User: Two sequences to work from, both numbered sequentially along each chain. The target is a DUF465 domain-containing protein from a Gammaproteobacteria bacterium: MRCNPTGVQVINNPLTNEEIQALRKKLDQLRLEHRDLDDIIDHLIHSDYPDQLQLKRLKTRKLRLKDLIKQVESRLIPDLDA
The binder is an antibody Fv, and its starting heavy and light chains are: VH: QVQLVQSGAEVKKPGSSVKVSCKASGGPIKSYIISWVRQAPGQGLEWMGWIKRGLDLKNYAQKFQGRVIITADESSNTAYMELNSLKSEDTAVYYCAKMMRYKGPSSSSSSSENEAIWGQGTMVTVSS VL: DIVLTQTPLSLPVSLGDQASISCRSSQSLVNSYGDTYLHWYLQKPGQSPKLLIYKVSNRASGVPDRFSGSGSGTDFTLKISRVEAEDLGVYFCSQEYSYQDITFGAGTKLELK

In silico complex, binder last:
């Protein structure tokens, strides 16, 4: 299955500058959320009484964030400015 | 640059409550872990709890469990710490602090964003 | 609770002296990934604490290289190679091994003789 719920169509409609900036802002936000979640999960694993249900929810959310990041990345031109 | 600005000093009577605010600038508060730490006059630092608003996650130190409520409001970019059933030994400076991040890009230009930043402190005096 | 014991509690110095401050943890602060969550803060009079050293030995932004941290497991040291006037204040070690038990040492006051 491709990038969005209906799959990414191979579309040659160029994104506007405004759309690119919106996607880059979204991508920055998603990457920060993923990093923060990863950091928190690592600390909670070393907790005295880790809540396994909470950890499962957080790990699932981390996977969802990673998938969303890939979707946003694929909507930007494949060679995003390094 | 992230900055944390706290509400002003308060004088309270025993048995009452106090709610200290901590307004963030330079970034969205939901992306931070905001910790609350207090310092009684002439004494060391004592952690009270933290909130990660973006994950709906919070923890309280066992000593304060049941008396402290830590919240954050995204629309005002402000965190709050409420301490109930005040006693004279609760007289202290109360700090909010953005916790450091341990993970990030190795060459990140946001290294100061990863570092811990503390608010200026709020003196709370509890006296009869 | 993880207890951090700092020694000395007061350290009188002359400007230009080397200073050394110890922090001992009641348990290892090394996690299963090899990270050690021991940090140092400086609190100057009338100011909030400011991060000085994180994860044992990493200097925070803008911290001069006369500050160095070392140690492992349970024993940690902060050194100042040549004390300057702006270094005076109270030094705290802190640990956040787990986000359930964040604690601080009692502090070491670095002051002029």
Where on the target does the binder sit?

Model: Mostly on helices. The site includes the target's Leu32, Glu33, Arg35, Asp36, Leu37, Asp38, Asp39, Ile40, Asp42, His43, Leu44, Ile45 and His46, then Ser47 in a loop, and Gln54, Leu58, Arg61 and Leu65 on helices again. It is rich in acids, with greasy residues, histidines and arginines among them. Structures and binding effects here are all computed with a model; none is measured. The starting design, the first parent, has no confidently predicted pose, so its contacts can't be read.

User: Take a triple mutant first: heavy lysine 52 to glutamate in CDR-H2, light tyrosine 33 to glutamate in CDR-L1, and light glutamine 100 to threonine in CDR-L3. How does it do?

Model: It comes out behind in the prediction, so the parent stays. Neither version has a pose firm enough to assign contacts. One plausible reason is charge: two new glutamates, one of them replacing a lysine, face a site already crowded with acids. The three substitutions come together, though, so none can be singled out.

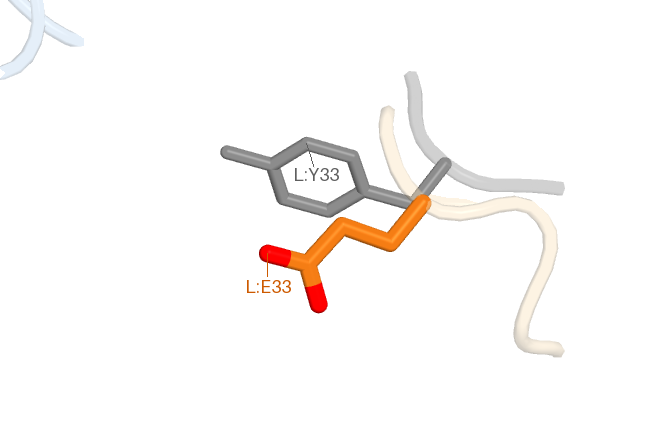
Light tyrosine 33 to glutamate, with the old side chain in gray and the new one in orange; no target residue is close enough to be drawn. Dashes in these pictures mark polar contacts in a single prediction; only those that persist from model to model count as bonds in the text.

User: Now a single substitution in CDR-H2, heavy leucine 57 to aspartate. What happens?

Model: Computed binding goes down, and the parent is kept. Again there are no reliable contacts on either side of the change. Leucine is nonpolar and aspartate is charged, so the likely cost is a lost greasy surface plus another negative charge near an acidic site. That is inferred from the chemistry, not seen in a pose.

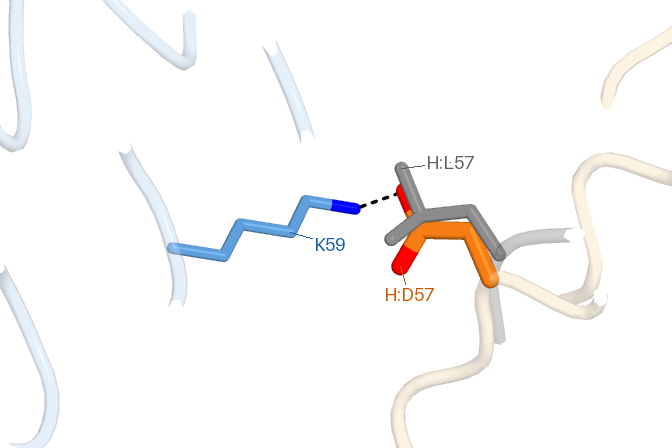
Heavy leucine 57 to aspartate, with the target's Lys59 drawn.

User: In CDR-H1, heavy lysine 30 becomes serine. That trades a long, positive side chain for a short, neutral one. Where does it land?

Model: The mutant comes out ahead in the prediction and becomes the new parent, so Ser30 is carried forward. The contacts don't explain the gain: the new serine holds no steady contact with the target, and the old lysine had no trustworthy pose to compare it with.

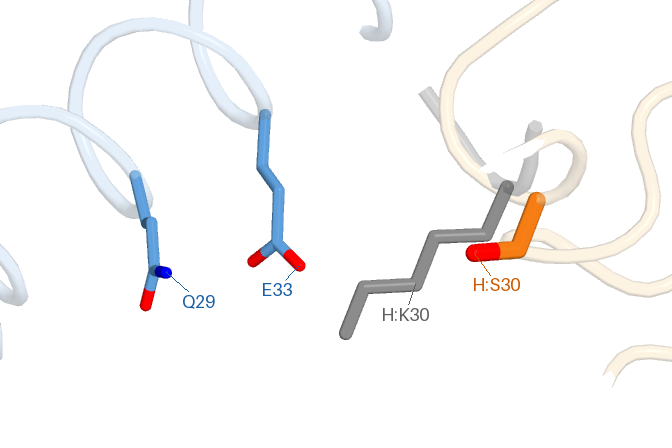
Heavy lysine 30 to serine, with the target's Gln29 and Glu33 drawn.

User: Next, light glutamine 100 to threonine in CDR-L3, this time alone on that parent. In the parent, what is Gln100 doing, and does the substitution help?

Model: The modelled interaction gets stronger, and Thr100 is carried forward. Gln100 hydrogen-bonds to the target's Ser47 and rests against it; Thr100 keeps the packing but loses the hydrogen bond. The gains appear elsewhere. Heavy Lys52 now packs on Asp36, heavy Leu57 packs on Ile40, and the backbone of heavy Leu55 hydrogen-bonds to Arg61, while heavy Arg101 gives up its packing on Asp36. Perhaps the smaller threonine allows a better overall fit, since the local contact alone looks poorer.

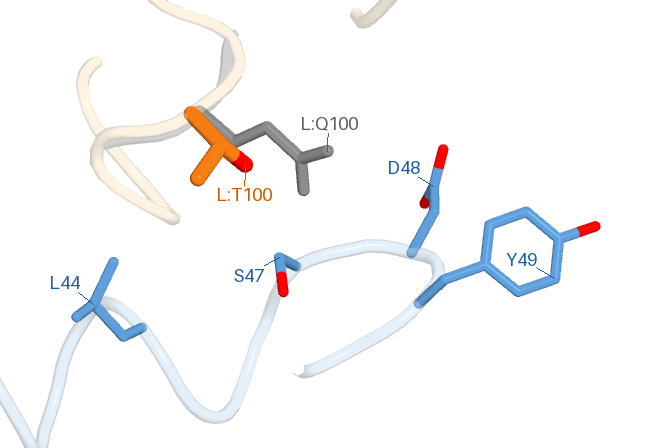
Light glutamine 100 to threonine, with the target's Leu44, Ser47, Asp48 and Tyr49 drawn.

User: In CDR-H3, heavy tyrosine 102 to tryptophan swaps one aromatic side chain for a larger one. What does the prediction say?

Model: Computed binding drops a long way, and the parent stays. Tyr102 packs on the target's Asp39 and His43, and its backbone hydrogen-bonds to Asp39. Trp102 keeps His43 but moves from Asp39 to Ile40, and the backbone bond is gone. Heavy Arg101 gains a salt bridge with Asp39, yet heavy Lys52 loses its packing on Asp36, and light Asn31 and Ser32 each lose a contact with His46. The added bulk probably doesn't fit without disturbing its neighbors.

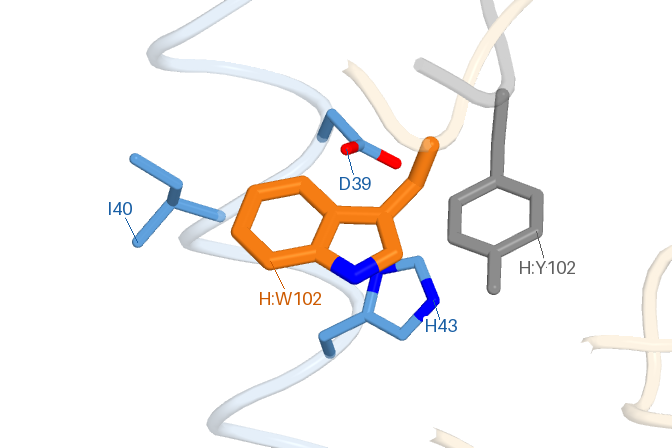
Heavy tyrosine 102 to tryptophan, with the target's Asp39, Ile40 and His43 drawn.

User: Light serine 98 sits in CDR-L3. Does substituting histidine improve matters?

Model: No, this mutant comes out behind, and the parent is retained. Ser98 packs on the target's His46 and Ser47. His98 keeps both and adds a side-chain hydrogen bond to the backbone of His46, so the local picture actually looks richer. On the heavy chain, however, Leu57 trades Ile40 for Gln54, Lys52 loses its packing on Asp36 while Arg101 gains it, and the backbone of Leu55 lets go of Arg61. The larger ring may be paid for across the rest of the interface.

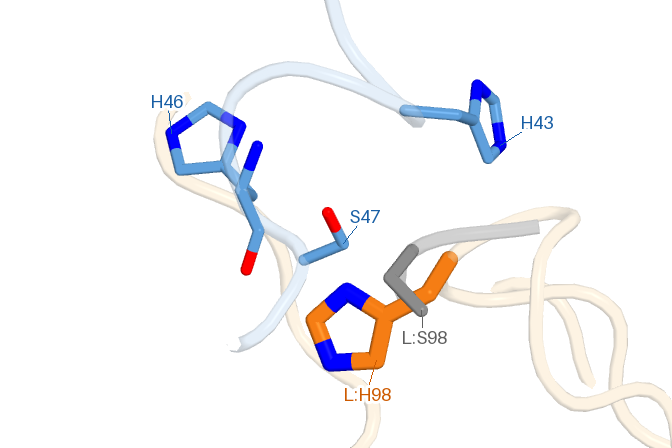
Light serine 98 to histidine, with the target's His43, His46 and Ser47 drawn.

User: Another triple mutant: heavy leucine 55 to alanine in CDR-H2, with light asparagine 31 to aspartate and light serine 32 to asparagine, both in CDR-L1. How does it compare?

Model: Far behind in the prediction; the parent holds. In the parent, heavy Leu55 packs on the target's Leu37 and Arg61 and hydrogen-bonds to Arg61 through its backbone. Light Asn31 packs on His46, and light Ser32 bonds to His46 through both backbone and side chain. The mutant has no confident pose, so none of these contacts can be counted on. Alanine offers less surface than leucine, which may contribute, but the three changes can't be separated.

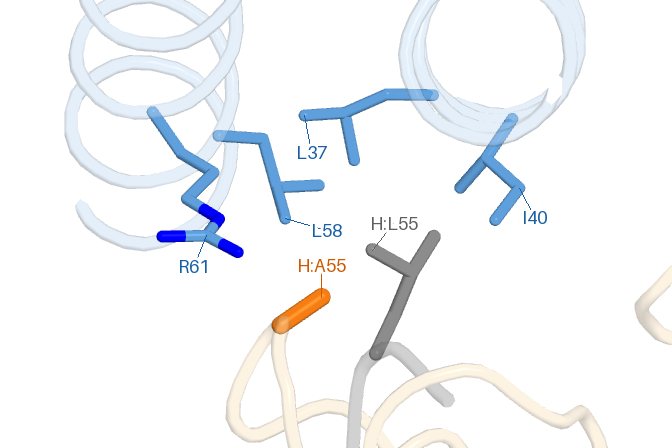
Heavy leucine 55 to alanine, with the target's Leu37, Ile40, Leu58 and Arg61 drawn.

User: Heavy lysine 52 to arginine keeps the positive charge in CDR-H2. Is that an even trade?

Model: Not by the model: computed binding goes down, and the parent keeps Lys52. Both side chains form a salt bridge with the target's Asp36 and pack on Ile40, but arginine loses the packing on Asp36. Nearby, heavy Leu57 picks up Gln54, while the backbone bond from heavy Leu55 to Arg61 and the packing of light Tyr33 on Ile45 disappear. Since the charge is unchanged, arginine's bulkier head group is the likelier problem.

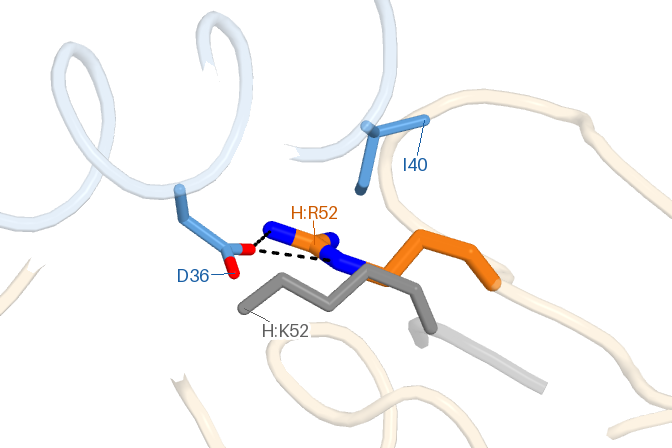
Heavy lysine 52 to arginine, with the target's Asp36 and Ile40 drawn.

User: Three substitutions at once: heavy glycine 54 to serine and heavy leucine 55 to glutamine in CDR-H2, plus light tyrosine 33 to lysine in CDR-L1. What is the result?

Model: The modelled interaction gets much stronger. This mutant becomes the parent, carrying Ser54, Gln55 and light Lys33 forward. Gly54 had only a backbone hydrogen bond to the target's Arg61; Ser54 instead hydrogen-bonds to Glu33. Gln55 keeps leucine's packing on Leu37 and its backbone bond to Arg61, gives up the packing on Arg61, and adds side-chain hydrogen bonds to Glu33 and Arg61. Light Tyr33 had a hydrogen bond to Asp42 and packed on Asp42 and Ile45; Lys33 drops Ile45 but forms a salt bridge with Asp42. Heavy Lys52 also gains a salt bridge with Glu33, and heavy Arg101 packs on Asp36. Polar and positive groups plausibly suit these acids, though the shares of the three substitutions remain unknown here.

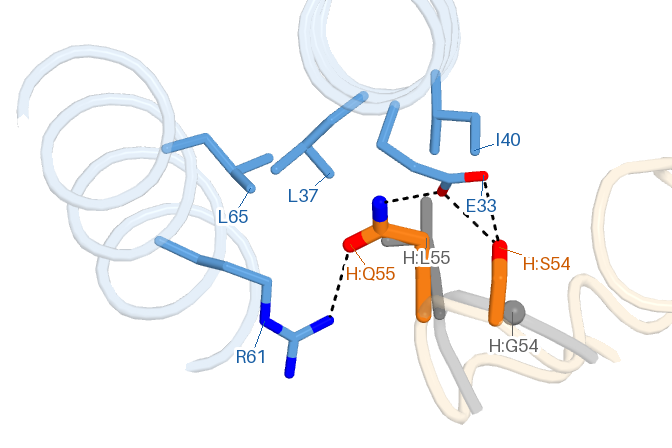
Heavy glycine 54 to serine and heavy leucine 55 to glutamine, with the target's Glu33, Leu37, Ile40, Arg61 and Leu65 drawn.

User: On that parent, try heavy glutamine 55 to aspartate, light tyrosine 37 to glutamine in CDR-L1, and light threonine 100 to arginine. What changes?

Model: Computed binding falls sharply, the pose shifts, and the parent stays. Heavy Asp55 forms a salt bridge with the target's Arg61, but it also puts a like charge close to Glu33 and loses the packing on Leu37. Light Tyr37 packs on His43, whereas Gln37 has no steady contact. Light Arg100 leaves Ser47 for His43. Heavy Lys52 also loses its salt bridge with Asp36. Repulsion between Asp55 and Glu33 is a reasonable suspect, but the trio is tested only together.

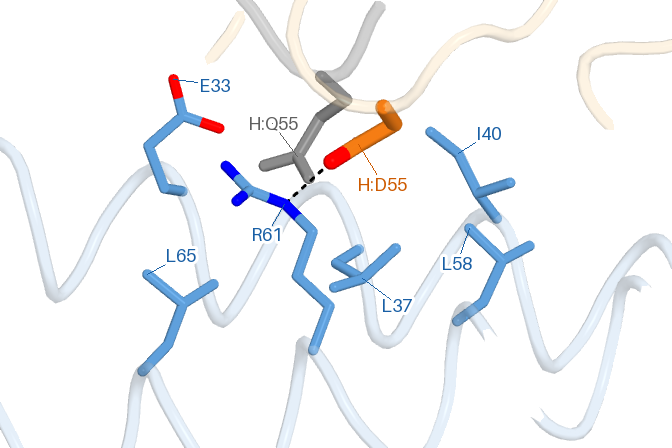
Heavy glutamine 55 to aspartate, with the target's Glu33, Leu37, Ile40, Leu58, Arg61 and Leu65 drawn.

User: Light tyrosine 99 to phenylalanine, in CDR-L3, removes just a hydroxyl. Does it matter?

Model: It does in the model: the mutant comes out behind, and the parent keeps Tyr99. Both rings pack on the target's Ile40 and His43, but only tyrosine hydrogen-bonds to Asp39. Heavy Arg101 also loses Leu32, and heavy Tyr102 loses Asp39 and His43. The missing hydroxyl is the simplest explanation, as phenylalanine can't replace that bond.

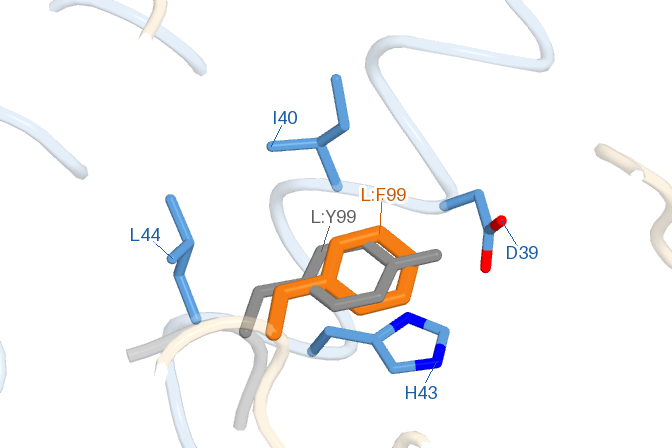
Light tyrosine 99 to phenylalanine, with the target's Asp39, Ile40, His43 and Leu44 drawn.

User: What about heavy serine 54 to tyrosine, heavy arginine 101 to lysine in CDR-H3, and light serine 98 to arginine, all together?

Model: This mutant lands far behind, and the parent is unchanged. In the parent, heavy Ser54 hydrogen-bonds to the target's Glu33, heavy Arg101 packs on Leu32 and Asp36 with a salt bridge to Asp36, and light Ser98 packs on His46 and Ser47. The mutant has no confident pose to set against that. Two small serines become large side chains, so crowding is possible, but the blame can't be divided.

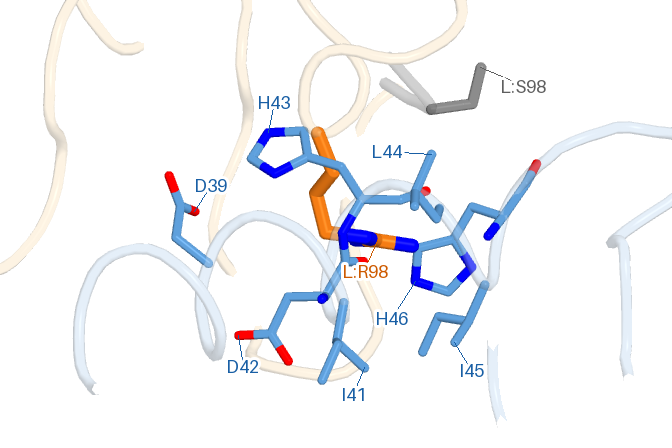
Light serine 98 to arginine, laid onto the earlier design's pose, with the target's Asp39, Ile41, Asp42, His43, Leu44, Ile45 and His46 drawn.

User: Heavy proline 105 to asparagine, also in CDR-H3: what does that do?

Model: Practically nothing; the prediction is level, and the parent keeps Pro105. The proline only grazes the target's Leu32 and Arg35, and the asparagine only grazes Arg35. A side chain so marginal to the interface probably has little to win or lose.

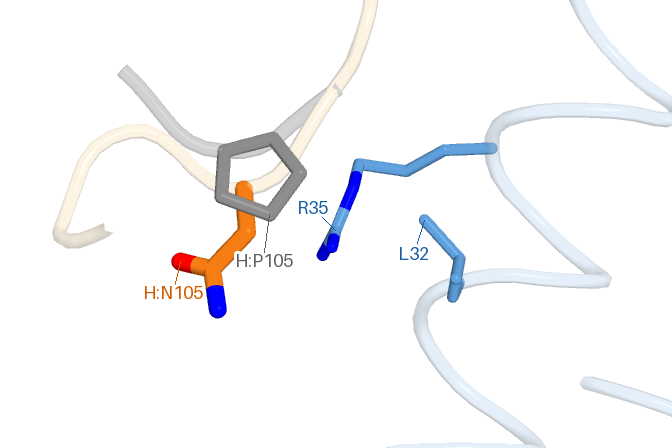
Heavy proline 105 to asparagine, with the target's Leu32 and Arg35 drawn.

User: Put leucine back at heavy 55, in place of glutamine, and leave everything else in the parent alone. What then?

Model: Computed binding drops heavily, so Gln55 stays. Leu55 packs on the target's Leu37 and Arg61 but loses the hydrogen bonds to Glu33 and Arg61, including the backbone one. The backbone of heavy Ser54 picks up Arg61, heavy Leu57 swaps Ile40 and Leu58 for Gln54, and heavy Lys103 loses its salt bridge with Asp42. This isolates position 55: with Ser54 and light Lys33 in place, glutamine matters greatly in the model, probably because leucine can't hydrogen-bond through its side chain.

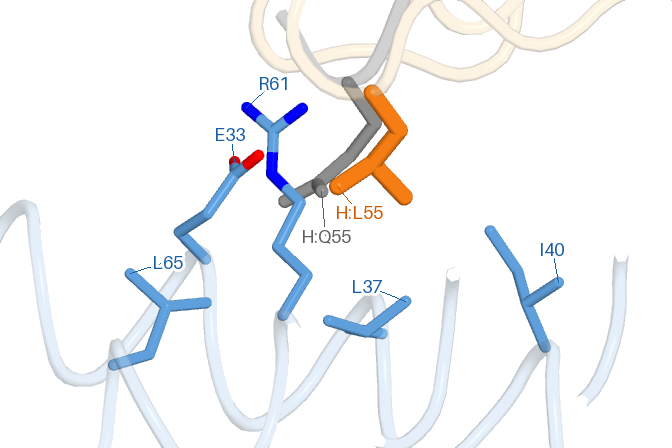
Heavy glutamine 55 to leucine, with the target's Glu33, Leu37, Ile40, Arg61 and Leu65 drawn.

User: And light tyrosine 99 to leucine, which is greasy but not aromatic?

Model: It comes out behind, and Tyr99 remains in the parent. Leu99 still packs on the target's Ile40 and His43, but the hydrogen bond to Asp39 is lost, as it is with phenylalanine. Heavy Lys103 and Asn114 gain contacts with Arg35, while heavy Arg101, Tyr102 and Lys103 lose packing on Leu32, Asp39 and Asp38 respectively. Both variants point to the hydroxyl as the likely key.

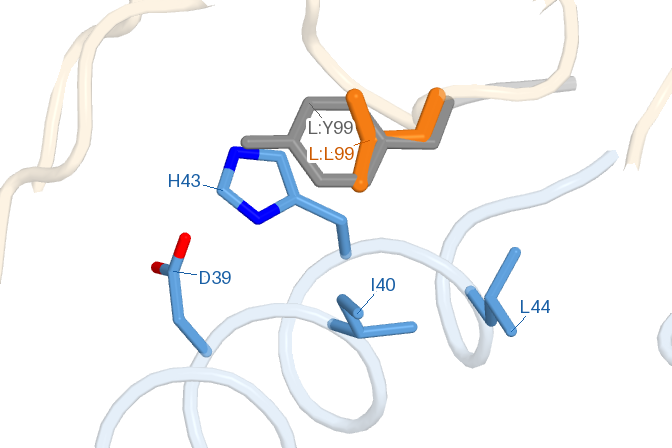
Light tyrosine 99 to leucine, with the target's Asp39, Ile40, His43 and Leu44 drawn.

User: Heavy isoleucine 33 to valine trims a little bulk in CDR-H1. Does the model notice?

Model: Hardly: the two are about equal, and the parent keeps Ile33. Isoleucine packs on the target's Ile40, and the shorter valine only just reaches it. That contact seems to carry little weight.

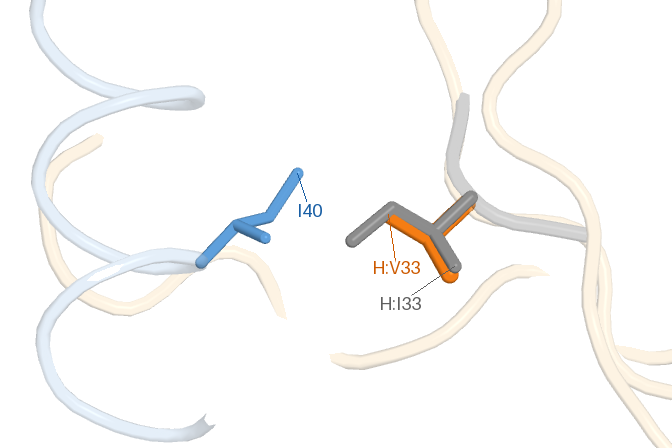
Heavy isoleucine 33 to valine, with the target's Ile40 drawn.

User: Which design stands best overall, and what does this target want from a binder?

Model: The best is the parent carrying heavy Ser30, Ser54 and Gln55 with light Lys33 and Thr100. It is predicted to bind far better than the starting design, now with a confident pose: VH: QVQLVQSGAEVKKPGSSVKVSCKASGGPISSYIISWVRQAPGQGLEWMGWIKRSQDLKNYAQKFQGRVIITADESSNTAYMELNSLKSEDTAVYYCAKMMRYKGPSSSSSSSENEAIWGQGTMVTVSS VL: DIVLTQTPLSLPVSLGDQASISCRSSQSLVNSKGDTYLHWYLQKPGQSPKLLIYKVSNRASGVPDRFSGSGSGTDFTLKISRVEAEDLGVYFCSQEYSYTDITFGAGTKLELK

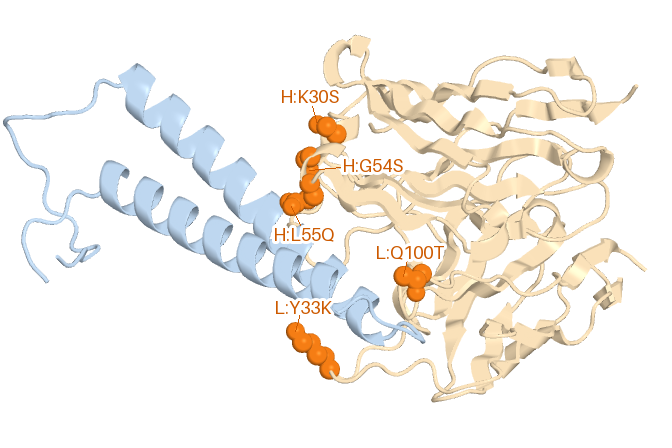
The whole final complex, with the target in pale blue, the binder in pale orange, and the side chains that differ from the start as orange spheres.

The predictions favor positive side chains facing the target's acids. Heavy Lys52 bridges Glu33 and Asp36, and arginine is a poorer stand-in; heavy Arg101 bridges Asp36, heavy Lys103 bridges Asp38 and Asp42, and light Lys33 bridges Asp42, though light Lys33 is tested only in company. Heavy 55 wants a neutral, hydrogen-bonding side chain between Glu33 and Arg61: leucine alone costs a lot, and aspartate appears only in a failing trio. Heavy Ser54 reaches Glu33, but its own share is unproven.

Tyrosine is favored at light 99, for its bond to Asp39 as well as its packing, and at heavy 102, where tryptophan does much worse. Heavy 57 favors greasy leucine, which rests on Ile40 and Leu58, over aspartate. At the light-chain edge, small residues do best: Ser98 against His46 and Ser47, and Thr100 against Ser47. Heavy 33 and 105 tolerate the changes tried. Above all, avoid adding negative charge near the acids, and avoid bulk where a small side chain already fits; a new local contact doesn't guarantee a better predicted interface.